The target is the biofilm development protein YmgB/AriR from Rhizobium.

Target sequence: MARDDFAANDAPLQNEDIVICKRVFDHICAAEHVRGDDACDELATLIIRLYQRGVTNEHSLEQLLARIAKKQR

Starting antibody Fv, with heavy (HC) and light (LC) chains each numbered sequentially: VH: EVQLVQSGAEVKKPGESLKISCKGSGYISIFSAIGWVRQMPGKGLEWMGMIYPHLGLIYYSEKFKVQVTISADKSISTAYLQWSSLKASDTAMYYCARGSPGKPNALDYWGQGTLVTVSS VL: DIVMTQTPLSLSVTPGQPASISCRSSQSVVSSSGRTYLHWYLQKPGQSPQLLIYEGSNRFSGVPDRFSGSGSGTDFTLKISRVEAEDVGVYYCMQGLDITLTFGQGTKVEIK

Modelled complex:
Amino acid sequence: MARDDFAANDAPLQNEDIVICKRVFDHICAAEHVRGDDACDELATLIIRLYQRGVTNEHSLEQLLARIAKKQR
Amino acid sequence: EVQLVQSGAEVKKPGESLKISCKGSGYISIFSAIGWVRQMPGKGLEWMGMIYPHLGLIYYSEKFKVQVTISADKSISTAYLQWSSLKASDTAMYYCARGSPGKPNALDYWGQGTLVTVSS
Amino acid sequence: DIVMTQTPLSLSVTPGQPASISCRSSQSVVSSSGRTYLHWYLQKPGQSPQLLIYEGSNRFSGVPDRFSGSGSGTDFTLKISRVEAEDVGVYYCMQGLDITLTFGQGTKVEIK
């Protein structure tokens, strides 16, 4: 069987999706002191990827990113 | 320093098309958005919509969704507001404004405005 | 849409006296992470709007400290501790929480 793992989750973000991702981005930037265009875009890309993989709740996404940042320290 | 420079004033007749522009300086990040705000003569500010140029995603106010088209060309850091058929009621000042990464949709930089006059 | 209601709509102030502007939203403008999506703008006569206060209480770059913002949830206040001639114009609150951004009606501040 051809496997299309999260390929359906690669659909373009709708307006509501970007609002959630932007709120998470705003929060994490402040909480983790993210600075600079490259670092901001890396975070934005990660948030969008996690969202497309099914982590779509704002709070859940913030919690997941906080754990990722802690692990990578 | 961020600067937003809009195209010049327009005098048009009802039924004509129009496309006005807003050119920004500096890098436009993934979550940077450029918004359009209308101010009718003697009236307050009305948000019309925003575009995230890198994402190609556009929010419209329901009032303006079928009235205008918002677009951007990120290669030249320019956003556009377009009418296919102007009405006299479109006479207003139009501002572009920028949101910044990491801020909660604050419009922290504004263009100088484009006055659009639509009259017979 | 989240409705933003400002009071008063017009304010005439003796130079050097304080001014206070209220903004009420039809629902909370605070996100689940506790960030406040409420901002204040000034439009001076003949000029573009300019950001004054973001996230309820933070002064934007270059804004004098006589401007302060406070409040939470649905009720916010902008204060000018000593109004100067250059402060005349129309003040707007705006919410940025929802998909649709919305402005208050504006409060015109004049010197008498």
């Amino acid at each position: 069987m051809a496997r299309d793992d999260f390929a359906a989750n690669d659909a373009p973000l709708q307006n509501e999706d970007i609002v959630i991702c932007k709120r998470v981005f705003d929060h994490i930037c402040a909480a983790e002191h993210v600075r600079g265009d490259d670092a901001c875009d890396e975070l934005a890309t990660l948030i969008i990827r996690l969202y497309q993989r099914g982590v779509t709740n704002e709070h859940s996404l913030e919690q997941l990113l906080a754990r990722i940042a802690k692990k990578q320290r | 320093e961020v600067q937003l420079v809009q195209s010049g004033a327009e005098v048009k007749k009802p039924g004509e098309s129009l496309k006005i522009s807003c050119k920004g300086s500096g890098y436009i990040s993934i979550f940077s958005a450029i918004g359009w705000v209308r101010q009718m003569p003697g009236k307050g500010l009305e948000w019309m919509g925003m575009i995230y140029p890198h994402l190609g995603l556009i929010y419209y106010s329901e009032k303006f969704k079928v009235q205008v088209t918002i677009s951007a060309d990120k290669s030249i850091s320019t956003a556009y507001l377009q009418w296919s058929s102007l009405k006299a009621s479109d006479t207003a000042m139009y501002y572009c404004a920028r949101g910044s990464p990491g801020k909660p949709n604050a419009l922290d930089y504004w263009g100088q405005g484009t006055l659009v006059t639509v009259s017979s | 849409d989240i409705v933003m209601t400002q009071t008063p709509l017009s304010l005439s102030v003796t130079p050097g006296q304080p001014a206070s502007i209220s903004c009420r939203s039809s629902q909370s403008v605070v996100s689940s992470s506790g960030r406040t999506y409420l901002h204040w703008y000034l439009q001076k006569p003949g000029q573009s709007p300019q950001l004054l206060i973001y996230e309820g209480s933070n002064r934007f770059s270059g804004v004098p400290d006589r401007f302060s913002g406070s409040g939470s949830g649905t009720d916010f206040t902008l204060k000018i501790s000593r109004v100067e001639a250059e402060d005349v114009g129309v003040y707007y609150c705006m919410q940025g929480l929802d998909i649709t951004l919305t402005f208050g009606q504006g409060t015109k501040v004049e010197i008498k």

Every structure and change in binding described here is a computed prediction, not a measurement.

Q: HC G102 hydrogen-bonds to target D26 through its backbone. Does HC G102L improve or worsen predicted binding?

A: Neither; it looks neutral, and the starting design remains the running best. The leucine settles against target F25, C29 and C40, but the backbone bond goes, as does the contact between HC P101 and target F25. The gains and losses probably cancel.

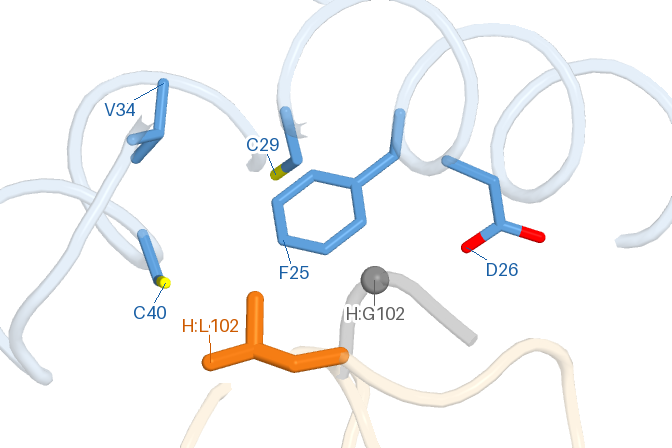
HC G102L near target F25, D26, C29 and C40, with the old side chain in gray, the new one in orange and target residues in blue. Only one of the repeated predictions is pictured each time, with dashes for its possible hydrogen bonds; some don't hold up in repeat predictions, and the text doesn't count them.

Q: HC L55 only grazes target I18 and I48. With HC L55F, would the binder be expected to hold on more firmly?

A: No, less firmly, so the leucine stays. The variant has no reliably predicted position on the target, which leaves no contacts to interpret. A rigid ring may simply be too bulky here.

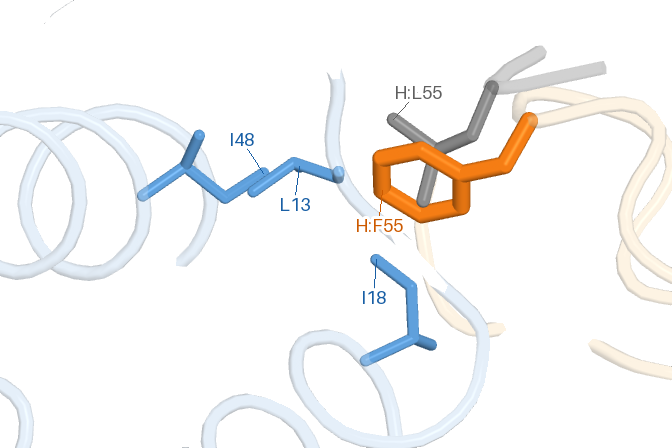
HC L55F with target L13, I18 and I48.

Q: LC S33 rests against target H27. With LC S33Y, does the modelled binder become more or less sticky?

A: It is about equally sticky, and the replacement is set aside. The tyrosine spreads over target V24, H27, E58 and E62 and hydrogen-bonds to the E58 backbone. Neighboring LC S32 loses its own bond to target E58, which may offset the broader contact.

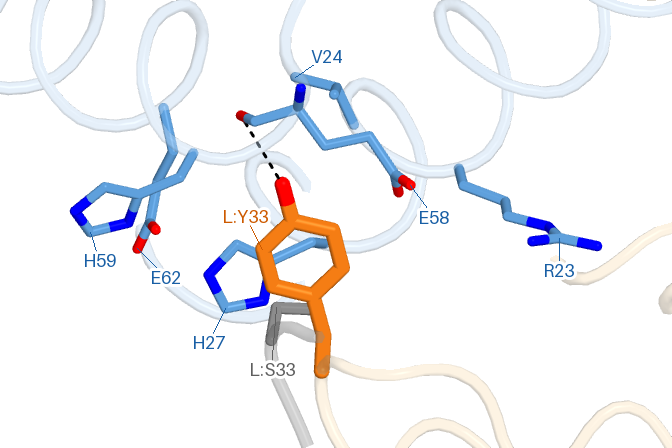
LC S33Y with target V24, H27, E58 and E62.

Q: Back at HC L55, on the fringe of target I18 and I48, does HC L55D improve or worsen predicted binding?

A: It worsens it greatly, and leucine is retained. Again, no dependable bound structure emerges. A charge beside two oily isoleucines is likely to be costly, and together with the phenylalanine result this suggests a preference for a medium-sized nonpolar side chain.

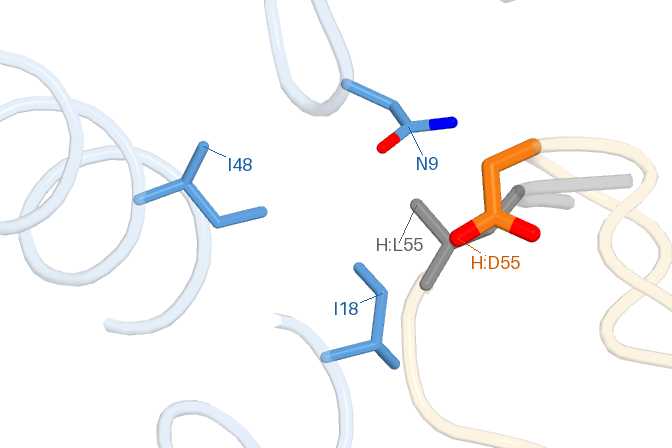
HC L55D with target N9, I18 and I48.

Q: HC K103 makes a backbone hydrogen bond to target K22, and HC P104 brushes target D26. Would HC K103Y+P104S give a firmer predicted hold?

A: Yes, a firmer one, and the pair joins the running best. Both new residues only skim target D26. Nearby, LC Y37 gains packing against target D26, while LC R35 trades its bond to the D26 backbone for contact with target H27.

These contacts do not clearly explain the gain. The loop may settle differently, but neither replacement can be credited on its own.

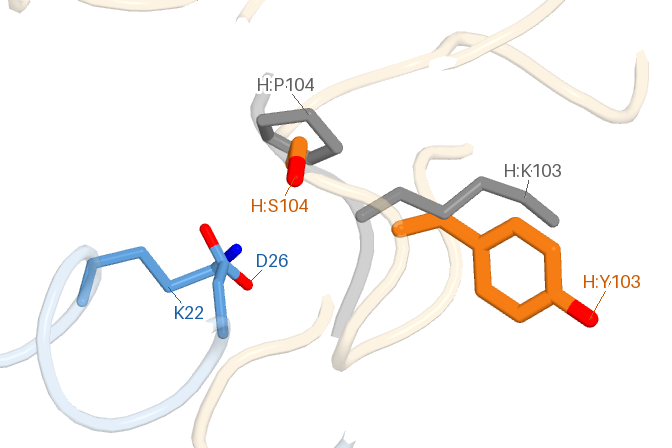
HC K103Y+P104S with target K22 and D26.

Q: In the new running best, HC G102 lightly touches target F25, D26 and C29. Does HC G102D make the modelled binder more or less sticky?

A: Less sticky, so glycine stays. The aspartate just reaches target C40, and HC P101 loses target F25, although a couple of contacts form elsewhere. Leucine displaced the same proline contact but supplied packing of its own. Aspartate offers little in return, and its charge may be unwelcome near target D26.

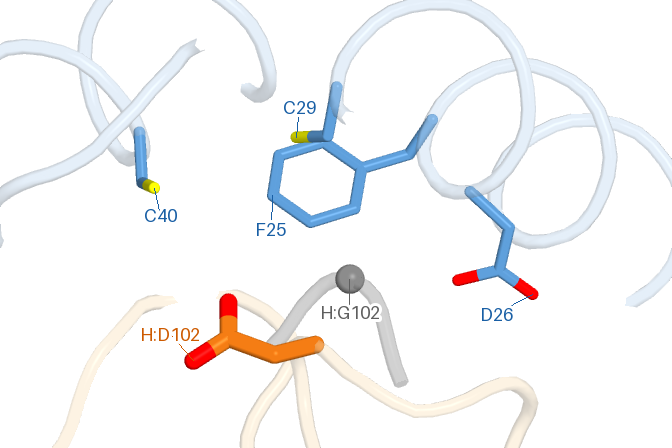
HC G102D with target F25, D26, C29 and C40.

Q: HC Y59 lies against target N15 and I18. Does HC Y59F help or hurt predicted binding?

A: It helps, and is carried forward. The ring keeps both contacts and adds target V19. Around it, HC L55 closes on target I18 and the HC I58 backbone bonds to target N15; farther off, LC S33 bonds to target H27. Phenylalanine is tyrosine without the hydroxyl, and shedding that polar group probably lets the ring sit better on this nonpolar stretch of helix.

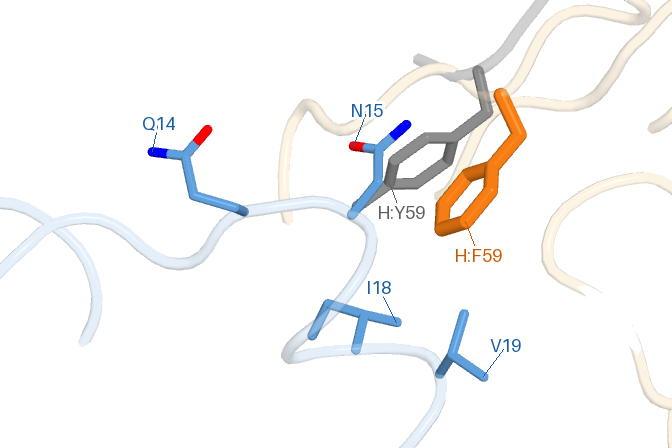
HC Y59F with target Q14, N15, I18 and V19.

Q: LC S33 now both touches and hydrogen-bonds to target H27. Would LC S33R be expected to tighten the binder's grip?

A: No, the predicted grip is far looser, and serine remains. The arginine ends up close to target R23, another positive charge. LC R35 loses target H27, and LC I99 loses target E16. Since a bulky tyrosine was tolerated here, repulsion is a likelier cause than size alone.

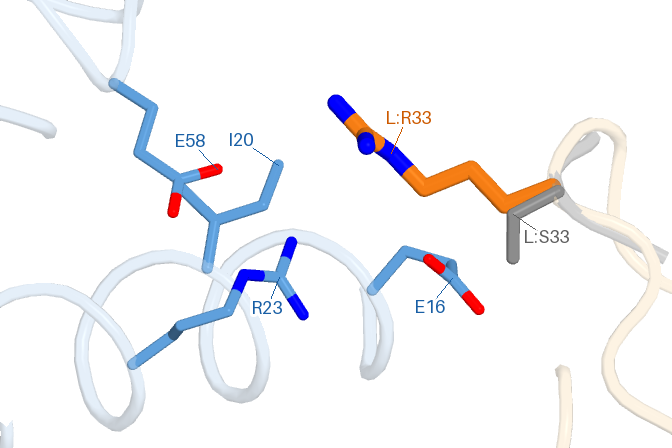
LC S33R, with the old binder overlaid on the new pose, near target E16, I20, R23 and E58.

Q: HC I30 sits against target D41 and A44, and its backbone hydrogen-bonds to D41. With HC I30P, is the modelled binder more or less sticky?

A: Much less sticky, so isoleucine is kept. Proline touches the same two residues, but the hydrogen bond disappears, and HC Y52, I58 and F59 each lose a contact too. Proline has no backbone NH to donate and restricts the shape of a loop, either of which could unseat this part of the interface.

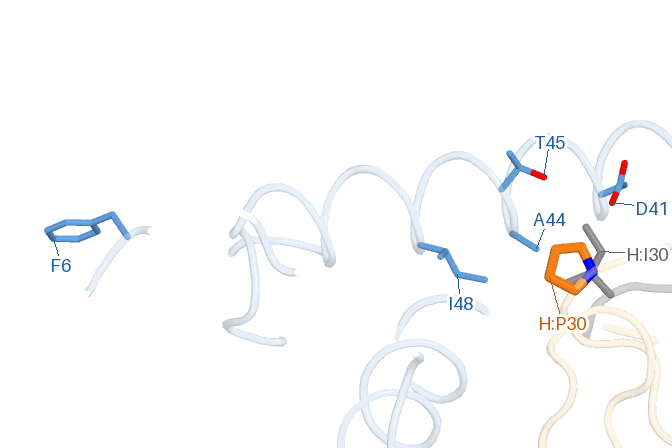
HC I30P with target D41, A44, T45 and I48.

Q: HC L57 leans on target I18. Does HC L57Q improve or worsen predicted binding?

A: It improves it, giving a new running best. Glutamine still leans on target I18 and adds hydrogen bonds to target N15 and the backbone of target L13. The HC G102 backbone bond to target D26 also returns, though a few contacts elsewhere slip away. Glutamine seems to suit this boundary, with a carbon stem for the isoleucine and an amide tip for the polar groups beside it.

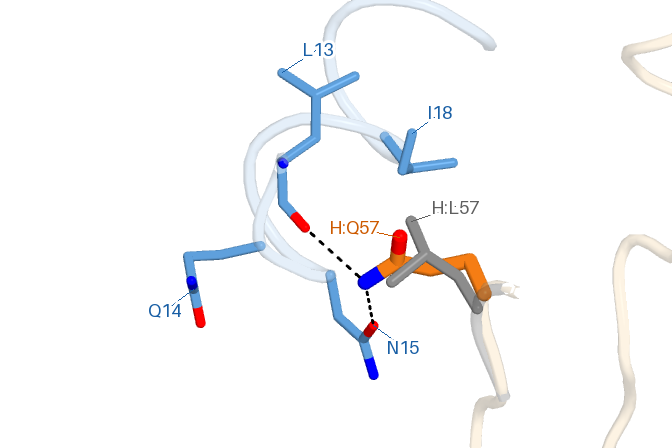
HC L57Q with target L13, Q14, N15 and I18.

Q: HC F59 covers target N15, I18 and V19. With glutamine now nearby, would HC F59Y give a firmer predicted hold?

A: No, a weaker one, and phenylalanine stays. The tyrosine bonds to the backbone of target N15 but no longer covers I18 or V19, and HC Q57 loses its bond to target N15. This agrees with the earlier step at this position: nonpolar packing appears to be worth more here than an added hydroxyl.

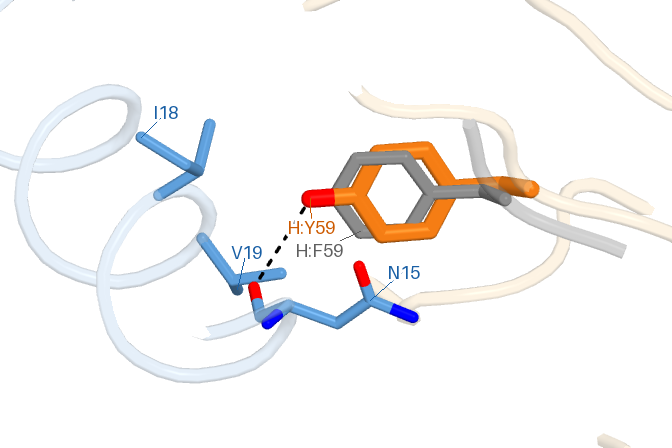
HC F59Y with target N15, I18 and V19.

Q: HC Y52 presses on target I18, while LC S32 hydrogen-bonds to target E58. Does HC Y52E + LC S32T leave the modelled binder more or less sticky?

A: Less sticky, and neither replacement is kept. The threonine preserves the bond to target E58, but the glutamate finds no lasting contact, and HC F59 loses target V19. Suspicion falls on the glutamate, though this step alone cannot separate the two.

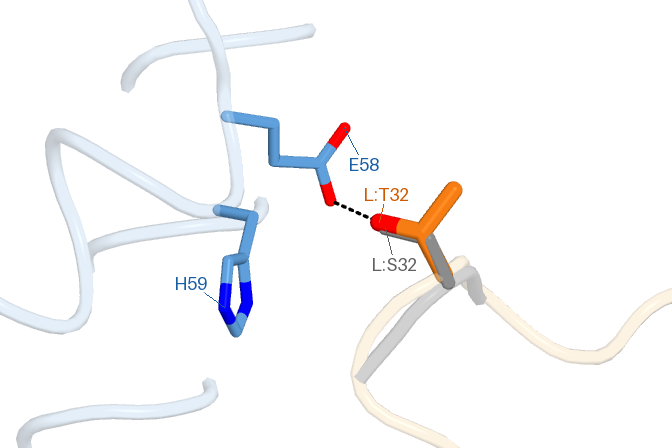
LC S32T with target E58 and H59.

Q: HC F31 nestles among target C21, K22, F25, A44 and I48. Does HC F31I strengthen or weaken predicted binding?

A: It weakens it sharply, so the ring is retained. Isoleucine still meets target K22, F25 and A44 but misses C21 and I48, and a new bond from HC S29 to target D41 does not make up the difference. Being hydrophobic is apparently not enough, since the shorter, branched side chain fills less of the site.

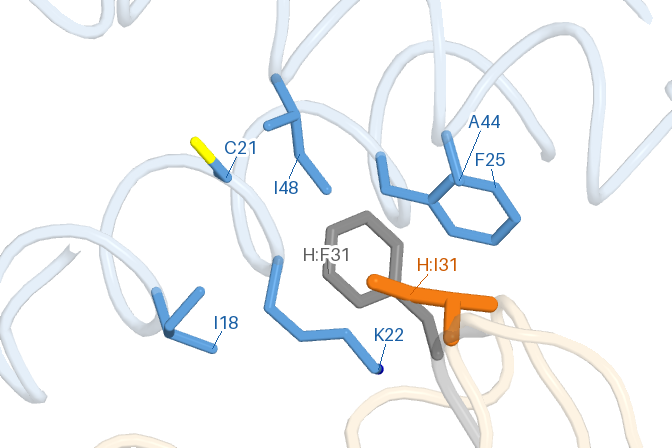
HC F31I with target C21, K22, F25, A44 and I48.

Q: Would HC Y52E alone, replacing the ring that presses on target I18, be expected to make the binder hold on more firmly?

A: No, less firmly, and tyrosine stays. As in the paired step, the glutamate has no stable partner and HC F59 loses target V19. This replacement is therefore enough to cause a predicted loss without LC S32T, probably because it strips nonpolar cover from target I18.

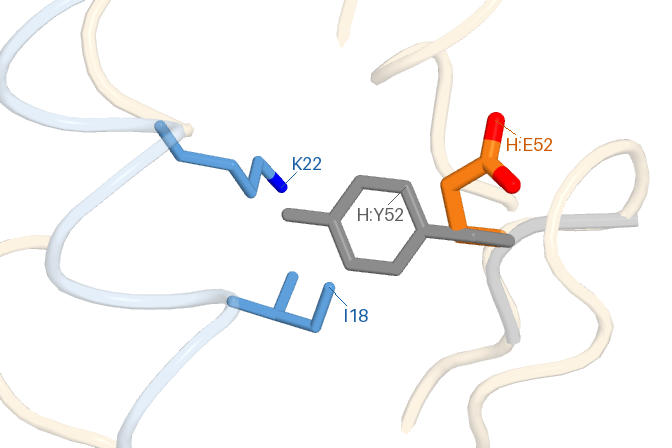
HC Y52E with target I18 and K22.

Q: HC P101 rests on target F25. With HC P101R, does the modelled binder become more or less sticky?

A: It stays about as sticky, and the running best is unchanged. Arginine keeps target F25 and extends to G36 and C40, while the HC G102 backbone bond to target D26 is lost. As with HC G102L, wider packing seems to be paid for with a backbone bond.

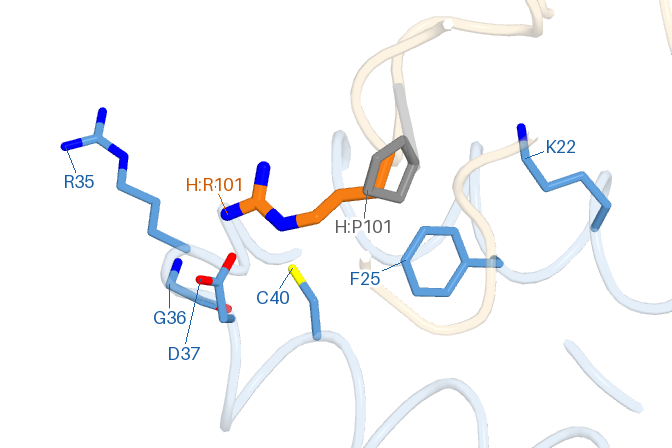
HC P101R with target F25, G36 and C40.

Q: HC N105 hydrogen-bonds to target K22. Does HC N105Q improve or worsen predicted binding?

A: Neither; it looks neutral, so asparagine remains. Glutamine keeps the bond and adds some packing against target K22. The amide that both residues share probably does the useful work, with the extra carbon making little difference.

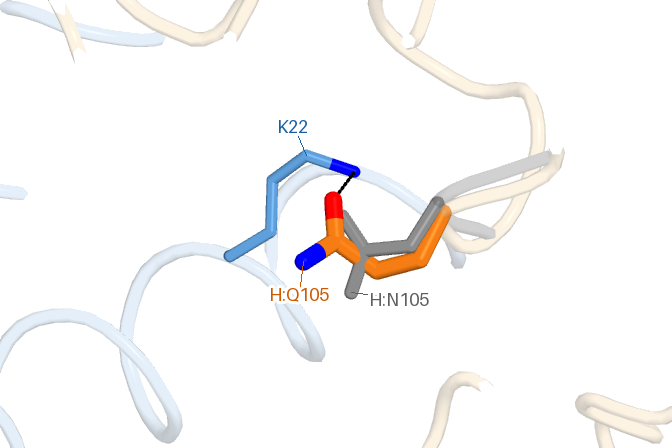
HC N105Q with target K22.

The best design overall carries HC L57Q+F59 in the second heavy-chain loop, the latter from Y59F, and HC K103Y+P104S in the third. It is predicted to bind far better than the start, with a confidently modelled interface.

Its sequence is: VH: EVQLVQSGAEVKKPGESLKISCKGSGYISIFSAIGWVRQMPGKGLEWMGMIYPHLGQIFYSEKFKVQVTISADKSISTAYLQWSSLKASDTAMYYCARGSPGYSNALDYWGQGTLVTVSS VL: DIVMTQTPLSLSVTPGQPASISCRSSQSVVSSSGRTYLHWYLQKPGQSPQLLIYEGSNRFSGVPDRFSGSGSGTDFTLKISRVEAEDVGVYYCMQGLDITLTFGQGTKVEIK

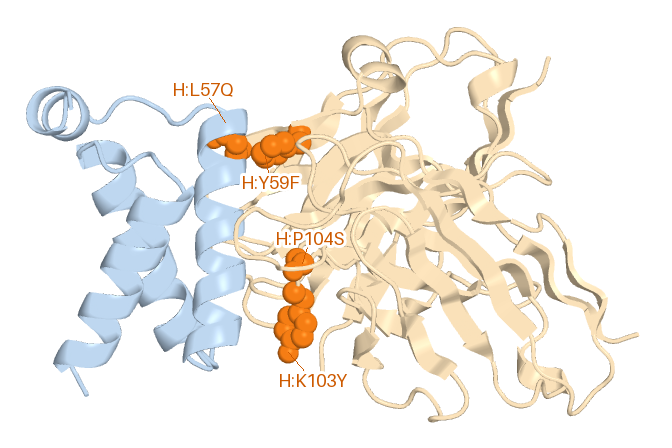
The whole final complex, with the target in pale blue, the binder in pale orange and the side chains that differ from the start as orange spheres.

The predictions favor a binder that covers two largely nonpolar patches on this target. One, around target C21, F25, A44 and I48, prefers the full aromatic ring of HC F31 to a smaller hydrophobe. The other, at target I18 and V19, suits the rings of HC Y52 and F59, with no hydroxyl on the latter and a leucine at HC 55 alongside.

Around these patches, the favored design places hydrogen bonds. HC Q57 reaches target L13 and N15, and an amide of either length at HC 105 serves target K22. HC Y27 and the HC I30 backbone hold target D41, while LC Y37 and the HC G102 backbone hold target D26. A small hydroxyl side chain at LC 32 meets target E58. HC Y103 and S104 are favored as a pair, despite making little direct contact.

The predictions argue against negative charges at HC 52, 55 and 102, a positive charge at LC 33 near target R23, proline at HC 30 and phenylalanine at HC 55. They also give little reward for larger side chains that gain contact at the cost of an existing hydrogen bond.